Scientist: The target is a phosphoribulokinase/uridine kinase domain-containing protein, with this sequence: MSDAAGSDAAGSGEAGSDGGVTDRSGESAAGESAASSTVPSTGDAVIDAVSAGGVVDAGSSEVATAPDGSTISGLDILAARVLALAEGGRRVLVGITGSPGAGKTTLATLLCARIDEMAGPGTAVGVPMDGFHLANATLERLGRRDRKGAVDTFDGWGFLSLVQRLRLDTDHTVYAPGFDRAQGEPIAGSIAVPAATRIVVVEGNYLLYPQEPWSRLQSLLDEVWFATTPDLERLSRLVDRHVRQGKSLADARSWATDVDGANAALIEAMSERADLVVSGVDHRIVGRAPRA

The starting minibinder is: MSKVEKAEKALKKFGPVKLLNLKDKPKKSFYPLNVVPYYRYKGGKPELIYEFYLFLKEEGSPNLSIIITATESKKKAKKIVKVIKKILKE

Backbone model:
Amino acid sequence: MSDAAGSDAAGSGEAGSDGGVTDRSGESAAGESAASSTVPSTGDAVIDAVSAGGVVDAGSSEVATAPDGSTISGLDILAARVLALAEGGRRVLVGITGSPGAGKTTLATLLCARIDEMAGPGTAVGVPMDGFHLANATLERLGRRDRKGAVDTFDGWGFLSLVQRLRLDTDHTVYAPGFDRAQGEPIAGSIAVPAATRIVVVEGNYLLYPQEPWSRLQSLLDEVWFATTPDLERLSRLVDRHVRQGKSLADARSWATDVDGANAALIEAMSERADLVVSGVDHRIVGRAPRA
Amino acid sequence: MSKVEKAEKALKKFGPVKLLNLKDKPKKSFYPLNVVPYYRYKGGKPELIYEFYLFLKEEGSPNLSIIITATESKKKAKKIVKVIKKILKE
């Protein structure tokens, strides 16, 4: 059995961690979006445009520019939304899902940092699904190593159990597994969620998958957001990641197209089940009208 | 009554309002009004939602106040914008 080298790259948590994409989609991306709208729109203009059948794309959301050139970022809006959910005092669990390369991990990381900036350190913790990959040796025994990253290559029941603990166990630290990119293997207990944590951002490819155990997740999460990134940019991010992790360019392209692409098609079909669609590029809420 | 209190009270007339008071000293100014339209699916049917995020920092206060409200009604959304603009001009 060949090493499913794409298995390392199929780790959904790594798709959103591309530094180049992160830099363009963070504070800079918000600034770029504001700069492209040379004149700030009013709320009336946005409401009228939407009412006239206009589509509000990622990066075209109304953004007002302060006199010093600063803008409200998509992350500011998302952080405010999550903090409002947490007002009741009960721990909030927000899911971020989307295709490989869509920017889920970067969004989760930046969101937690922005929440902590607004509400104090230790308020939010990110927990990836990536720590629930089956071990490579287990995937080989199952004949699934060549599809690492597909829904049946994760310990879905183990992940469900962790999310249940995150919901219920707020009187002690919950430890979650992470993923070692160099070895391509899960690492037990590498992520701590202290009792005081108010917000847990859970991210992974299959949070909206309709079959058990995944179908039980949505009732445990306060909201689930779907991160979207244009296909060309998403595939470029995946190829770059696979090359950095040791694949030849040819193998990286093949894996991103075939393995990641098949997973993406399945995942994209679930986007309408999300509470919110968010751009993996500039982190704005997507106001896209539904397709006929 | 503070600008934050005026805005919260006025907006409650249109529906539920969330108010956050954060002890944050941002180093840059915020534009106060953000309108975020999006679609959510309910029973398989798309529903257009207008969410409003009002970022307010009172003069002399270290706090950032954020007021959040939403409506599915275009008519109410237009009224909300008018109410906020009036309060911001005060």
């Amino acid at each position: 059995m060949s090493d499913a080298a794409g298995s390392d790259a199929a780790g959904s948590g790594e798709a959103g961690s591309d530094g180049g994409v992160t830099d363009r989609s963070g504070e800079s991306a918000a600034g770029e979006s504001a700069a492209s709208s040379t004149v700030p729109s009013t709320g009336d203009a946005v409401i009228d445009a939407v009412s006239a059948g206009g589509v509000v794309d990622a990066g075209s959301s109304e953004v007002a520019t302060a006199p010093d050139g600063s803008t409200i970022s998509g992350l500011d809006i998302l952080a405010a939304r999550v903090l409002a959910l947490a007002e009741g005092g009960r721990r909030v669990l927000v899911g971020i899902t989307g295709s490989p390369g869509a920017g889920k991990t970067t969004l989760a990381t930046l969101l937690c940092a922005r929440i902590d900036e607004m509400a104090g350190p230790g308020t939010a913790v990110g927990v990836p699904m990536d720590g629930f990959h089956l071990a490579n040796a287990t995937l080989e025994r199952l004949g699934r190593r060549d599809r690492k990253g597909a829904v049946d290559t994760f310990d879905g029941w183990g992940f469900l159990s962790l999310v249940q603990r995150l919901r219920l166990d707020t009187d002690h630290t919950v430890y979650a597994p992470g993923f070692d990119r160099a070895q391509g293997e899960p690492i037990a207990g590498s992520i701590a969620v202290p009792a005081a944590t108010r917000i847990v951002v859970v991210e992974g490819n299959y949070l909206l998958y309709p079959q058990e155990p995944w179908s039980r997740l949505q009732s445990l999460l306060d909201e689930v957001w779907f991160a979207t990134t244009p296909d060309l940019e998403r595939l470029s991010r995946l190829v770059d990641r696979h090359v950095r992790q040791g694949k030849s360019l040819a193998d990286a392209r093949s894996w991103a197209t075939d393995v990641d692409g098949a997973n993406a098609a399945l995942i994209e079909a679930m986007s309408e089940r999300a509470d919110l669609v968010v751009s993996g590029v500039d982190h704005r809420i997507v106001g896209r009208a539904p397709r006929a | 009554m503070s600008k934050v209190e005026k805005a919260e009270k006025a907006l409650k007339k249109f529906g539920p309002v969330k108010l956050l008071n954060l002890k944050d000293k941002p180093k840059k100014s915020f534009y106060p009004l953000n309108v975020v339209p999006y679609y959510r699916y309910k029973g398989g049917k798309p529903e257009l939602i207008y969410e409003f995020y009002l970022f307010l920092k009172e003069e002399g206060s270290p706090n950032l106040s954020i007021i959040i409200t939403a409506t599915e009604s275009k008519k109410k959304a237009k009224k909300i914008v008018k109410v906020i603009k009036k309060i911001l001009k005060e």

Colleague: All the structures and binding effects we discuss are computed predictions, not measurements.

Scientist: What does the binder mutation R40Q do?

Colleague: Predicted affinity is essentially unchanged. R40, on the binder's second strand, has no stable partner, and glutamine only grazes target R81 and D275. The binder settles a little differently, trading some contacts for others, and the starting design remains the parent.

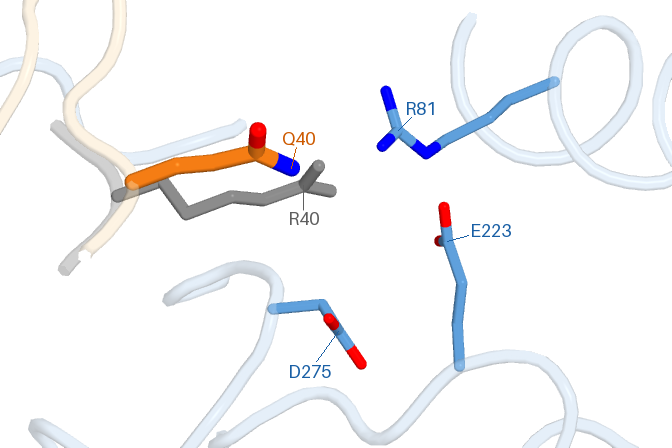
R40Q is shown with target R81, E223 and D275, with the old side chain gray, the new one orange and target residues blue. Dashes in these pictures mark polar contacts in a single prediction; the text goes by what most predictions agree on, which may be fewer bonds.

Scientist: And R40F together with E51R?

Colleague: Predicted affinity decreases sharply. Binder E51, on the third strand, forms a salt bridge with target R81, and arginine would replace that attraction with two facing positive charges. That is a plausible cause, but this design cannot be placed reliably on the target, and R40F may contribute.

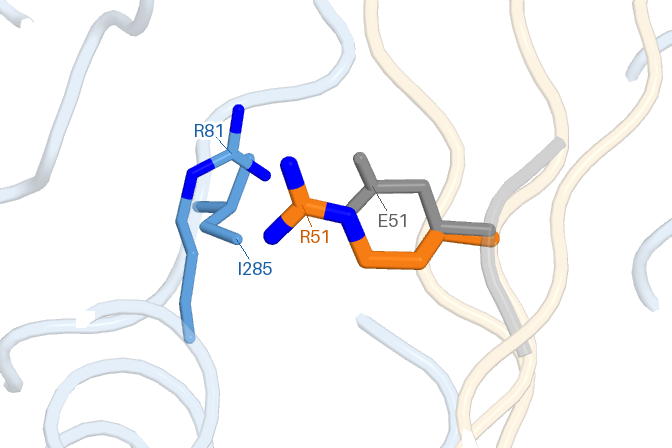
E51R is overlaid on the parent's pose, beside target R81 and I285.

Scientist: How about S29H with L48W?

Colleague: That design comes out behind in the prediction. Binder S29, in a loop, brushes target A66 to D68 and S70, while L48, on the third strand, brushes target V50. Neither replacement keeps a lasting contact. The binder moves, separating its Y39 from target P290 and its F52 from target I47. The added bulk may fit poorly at either site.

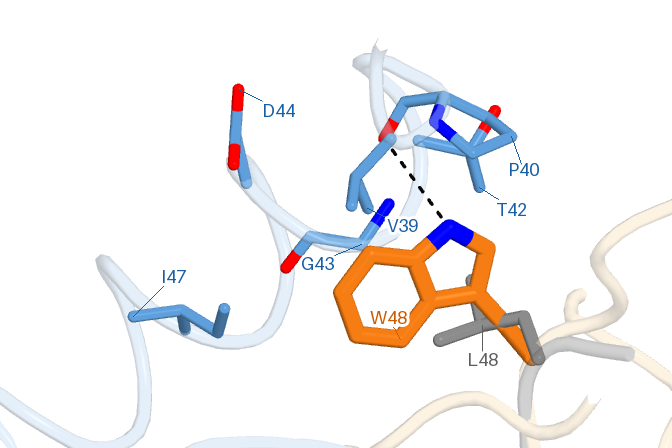
L48W appears with target V39, P40, T42 and I47, with the parent superimposed on the new pose.

Scientist: What happens with F52Y and I66V?

Colleague: The predicted effect is negative. Binder F52 rests against target I47, a contact that tyrosine loses. On the fourth strand, binder I66 covers target A80, which the shorter valine hardly reaches. Both mutations thin the hydrophobic contact, so either could be responsible.

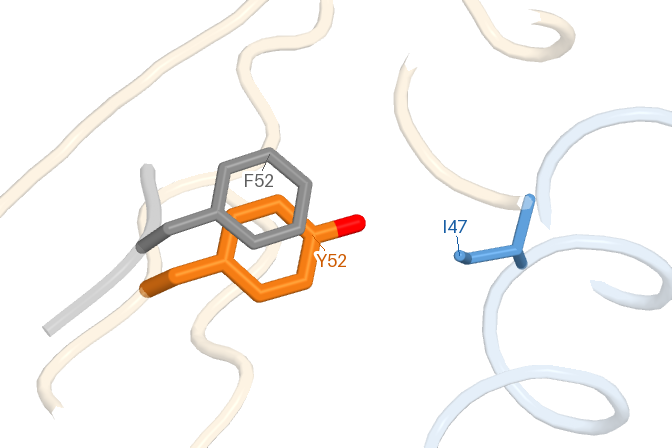
F52Y is shown beside target I47.

Scientist: What about K57R alone?

Colleague: Predicted affinity increases, and this design becomes the parent. Neither lysine nor arginine at this loop position holds a contact with the target. Elsewhere, binder S29 settles against target A66 and binder F52 leaves target I47, but the contacts don't clearly explain the gain.

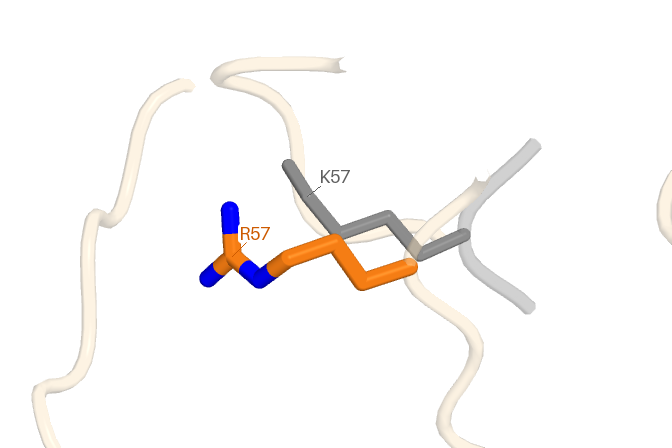
K57R is shown with no target residue near enough to draw.

Scientist: With R57 in place, what do L22F and Y41I do?

Colleague: They lower predicted affinity. Binder L22, on the first strand, lies against target L83 and M118, and phenylalanine adds A119. In a binder loop, Y41 skims target E272 and P290, whereas isoleucine sits against P290. Those local gains don't explain the decline, though binder L20 loses target A80 and binder S29 trades target A66 for D68.

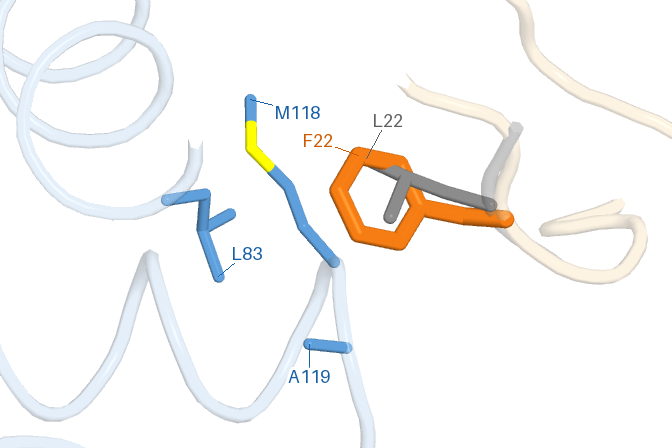
L22F is shown among target L83, M118 and A119.

Scientist: And P37V with K85E?

Colleague: The design draws level in the prediction, so the parent stays. Binder P37, on the second strand, touches target V46 and V50, and valine keeps only V50. On the binder's second helix, K85 is in marginal contact with target D44 and E62, and glutamate is similarly loose beside target S41 to G43. Binder Y53 gains a hydrogen bond to target R81, so small gains and losses may cancel.

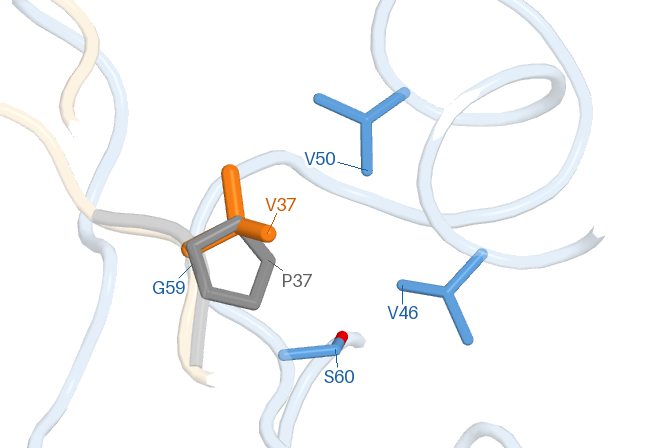
P37V is shown with target V46, V50, G59 and S60.

Scientist: What comes of S29D and Y31K?

Colleague: This pair comes out ahead in the prediction and joins K57R in the parent. Previously, binder S29 lies against target A66 and P67, and binder Y31 against target A64 to A66. Now the binder repositions, and both residues form backbone-to-backbone hydrogen bonds with target T71. Binder D29 also meets target S70, while binder K31 contacts target A66 and I72 and hydrogen-bonds to the backbone of target V50. Between them, binder F30 moves from target I72 to D76 and M118. Backbone pairing probably anchors the loop, though neither mutation can be credited alone.

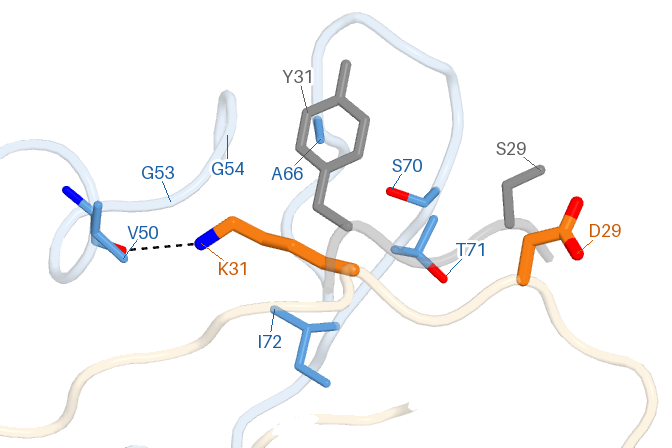
Y31K and S29D are shown with target V50, A66, S70, T71 and I72.

Scientist: From that parent, how do F30H and K74F fare?

Colleague: Predicted affinity falls. Histidine leaves F30's place against target D76 and M118 for I72. Binder D29 loses its backbone bond to target T71, and binder K28 its salt bridge to target D76. On the second helix, K74 contacts target D44 and hydrogen-bonds to the backbone of target T42. Phenylalanine cannot donate that bond and lies against target V50 and G53 instead. Lost polar contacts in either region could matter.

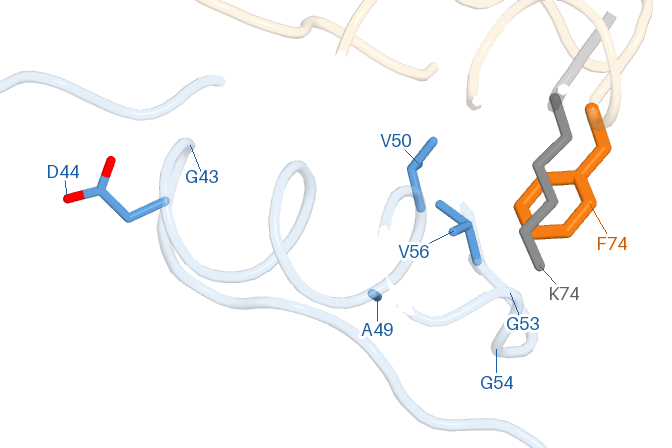
K74F is shown with target G43, D44, V50 and G53.

Scientist: What about F30M with Y39G?

Colleague: The effect is negative in the prediction. Like histidine, methionine ends up at target I72, and binder K28 loses its salt bridge. Binder Y39, on the second strand, spreads across target R288, A289 and P290. Glycine makes a backbone hydrogen bond with R288 but has no side chain to cover that surface. Losing either aromatic ring may be costly.

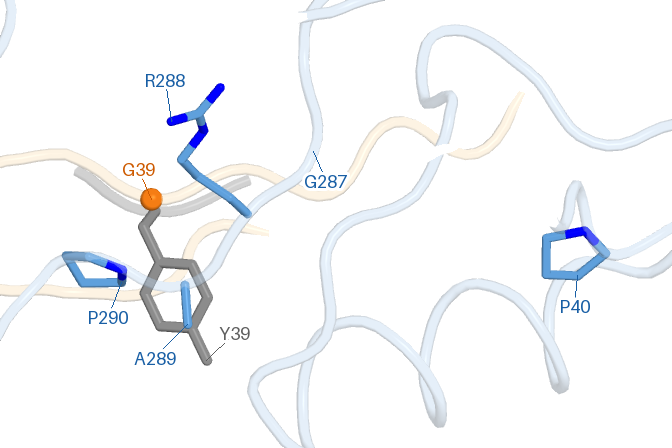
Y39G is shown with target P40 and G287 through P290.

Scientist: And F55M by itself?

Colleague: It comes out far behind in the prediction. Binder F55, on the third strand, nestles among target I72, D76, I77 and A80, while methionine only brushes I72. The binder shifts, its F30 leaves target D76 and M118, and its K31 loses the backbone bond to target T71. Methionine is hydrophobic too, so the site seems to need the broad, rigid shape of the ring.

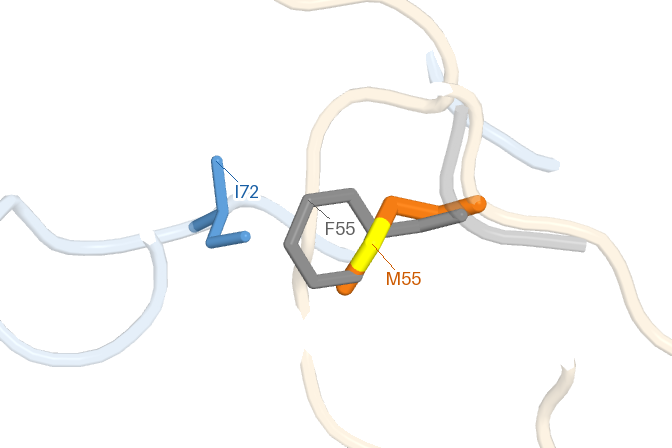
F55M appears beside target I72, with the parent superimposed on the new pose.

Scientist: What do K25Y and V81L give?

Colleague: A decrease in predicted affinity. Binder loop position 25 contacts target M118 with either side chain. On the second helix, V81 meets target V46, whereas leucine meets I47. Binder K28 loses its salt bridge and D29 its bond to target T71. The larger leucine may nudge the binder out of place, though K25Y could share the blame.

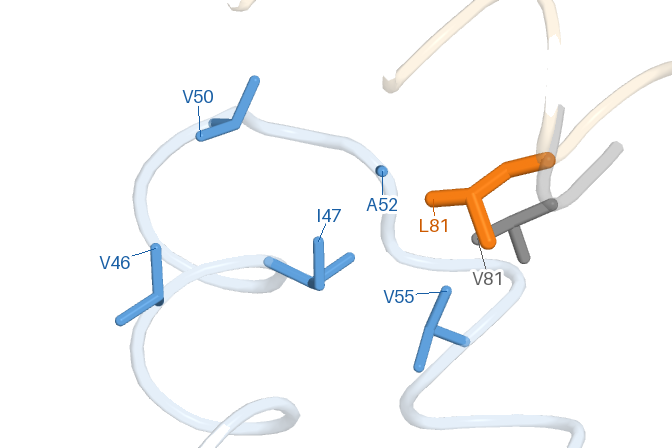
V81L is shown with target V46, I47 and V50.

Scientist: How does L19K with F55V do?

Colleague: The predicted effect is strongly negative. Binder position 19, on the first strand, only skims target E87 either way. Valine at 55 keeps none of the ring's contacts. Binder D29 and K31 lose their backbone bonds to target T71, and binder Y53 its hydrogen bond to target R81. Given F55M, the missing ring is the likelier cause, although L19K isn't tested separately.

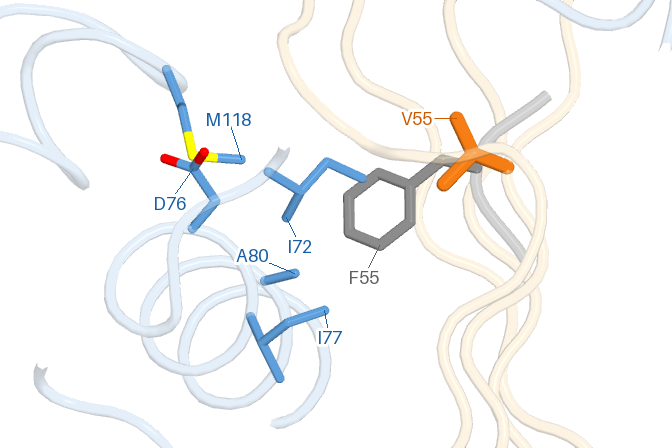
F55V is shown with target I72, D76, I77, A80 and M118.

Scientist: And L20F with V36N?

Colleague: Predicted affinity drops steeply, and there is no trustworthy bound arrangement to inspect. In the parent, binder L20 on the first strand fits against target L83 and E87, and binder V36 on the second against target I285. Phenylalanine might crowd the target helix, and asparagine puts a polar group on a hydrophobic contact, but their effects can't be separated.

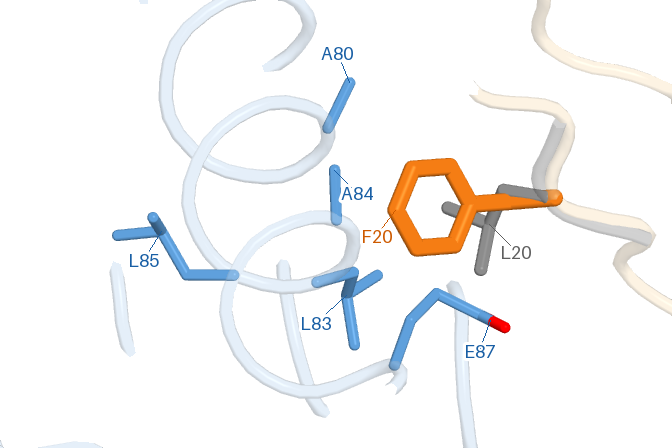
L20F is overlaid on the parent's pose, near target A80, L83, A84 and E87.

Scientist: What does F30Y do?

Colleague: Its predicted effect is about neutral, and the parent keeps F30. Tyrosine preserves the contacts with target D76 and M118 and adds a hydrogen bond to target R114. The shared six-membered ring seems to maintain the fit, while the new bond may only repay the cost of taking the hydroxyl out of water.

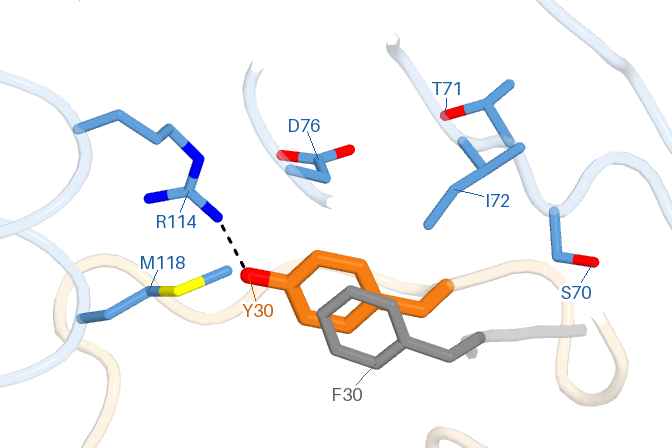
F30Y is shown with target D76, R114 and M118.

Scientist: And V81I?

Colleague: It falls behind the parent in the prediction. Isoleucine contacts target I47 and V50 instead of V46. As the binder moves, its D29 loses target S70 and the backbone bond to T71, and its F30 loses target M118. This echoes the V81L design and suggests that extra bulk on the helix can disturb the loop's hold.

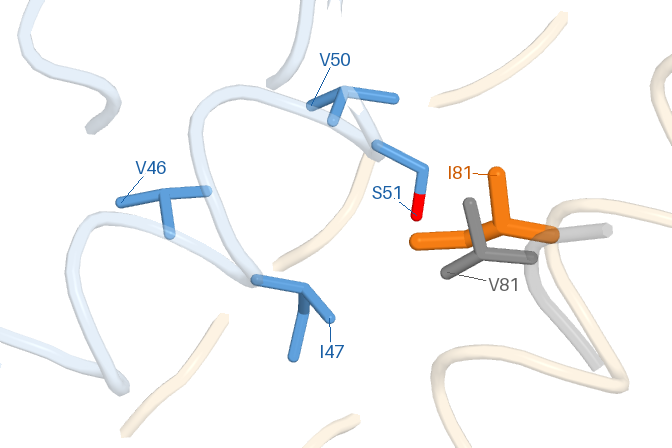
V81I is shown with target V46, I47, V50 and S51.

Scientist: Which design is best overall?

Colleague: The one carrying S29D, Y31K and K57R. It comes out far ahead of the start in the prediction, with a confidently modelled interface. Its sequence is: MSKVEKAEKALKKFGPVKLLNLKDKPKKDFKPLNVVPYYRYKGGKPELIYEFYLFLREEGSPNLSIIITATESKKKAKKIVKVIKKILKE

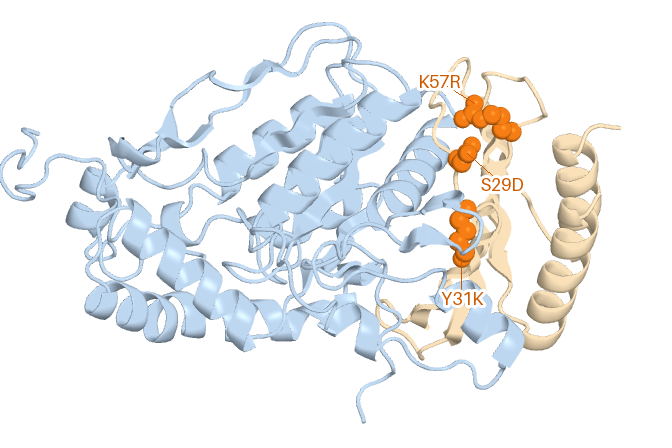
The final complex has the target in pale blue, the binder in pale orange and the side chains changed by S29D, Y31K and K57R as orange spheres.

Scientist: So what does this target want from a binder?

Colleague: The predictions favor a hydrophobic sheet face supported by polar contacts. The clearest requirement is phenylalanine at binder position 55, against target I72, D76, I77 and A80. Paired mutations give less direct support for aliphatic side chains at binder 20, 36 and 66, facing target L83, I285 and A80 respectively. The same goes for an aromatic at binder 39 along target R288 to P290, an acid at binder 51 opposite target R81, and lysine at binder 74 near target T42.

In the binder's loops, they favor D29 and K31 together, paired with the backbone of target T71, and phenylalanine or tyrosine between them. Binder R57 is favored too, for no evident reason. They argue against giving up the ring at binder 55 or enlarging the valine at 81 and, more tentatively, against a positive charge at 51, a polar residue at 36 or more bulk at 20.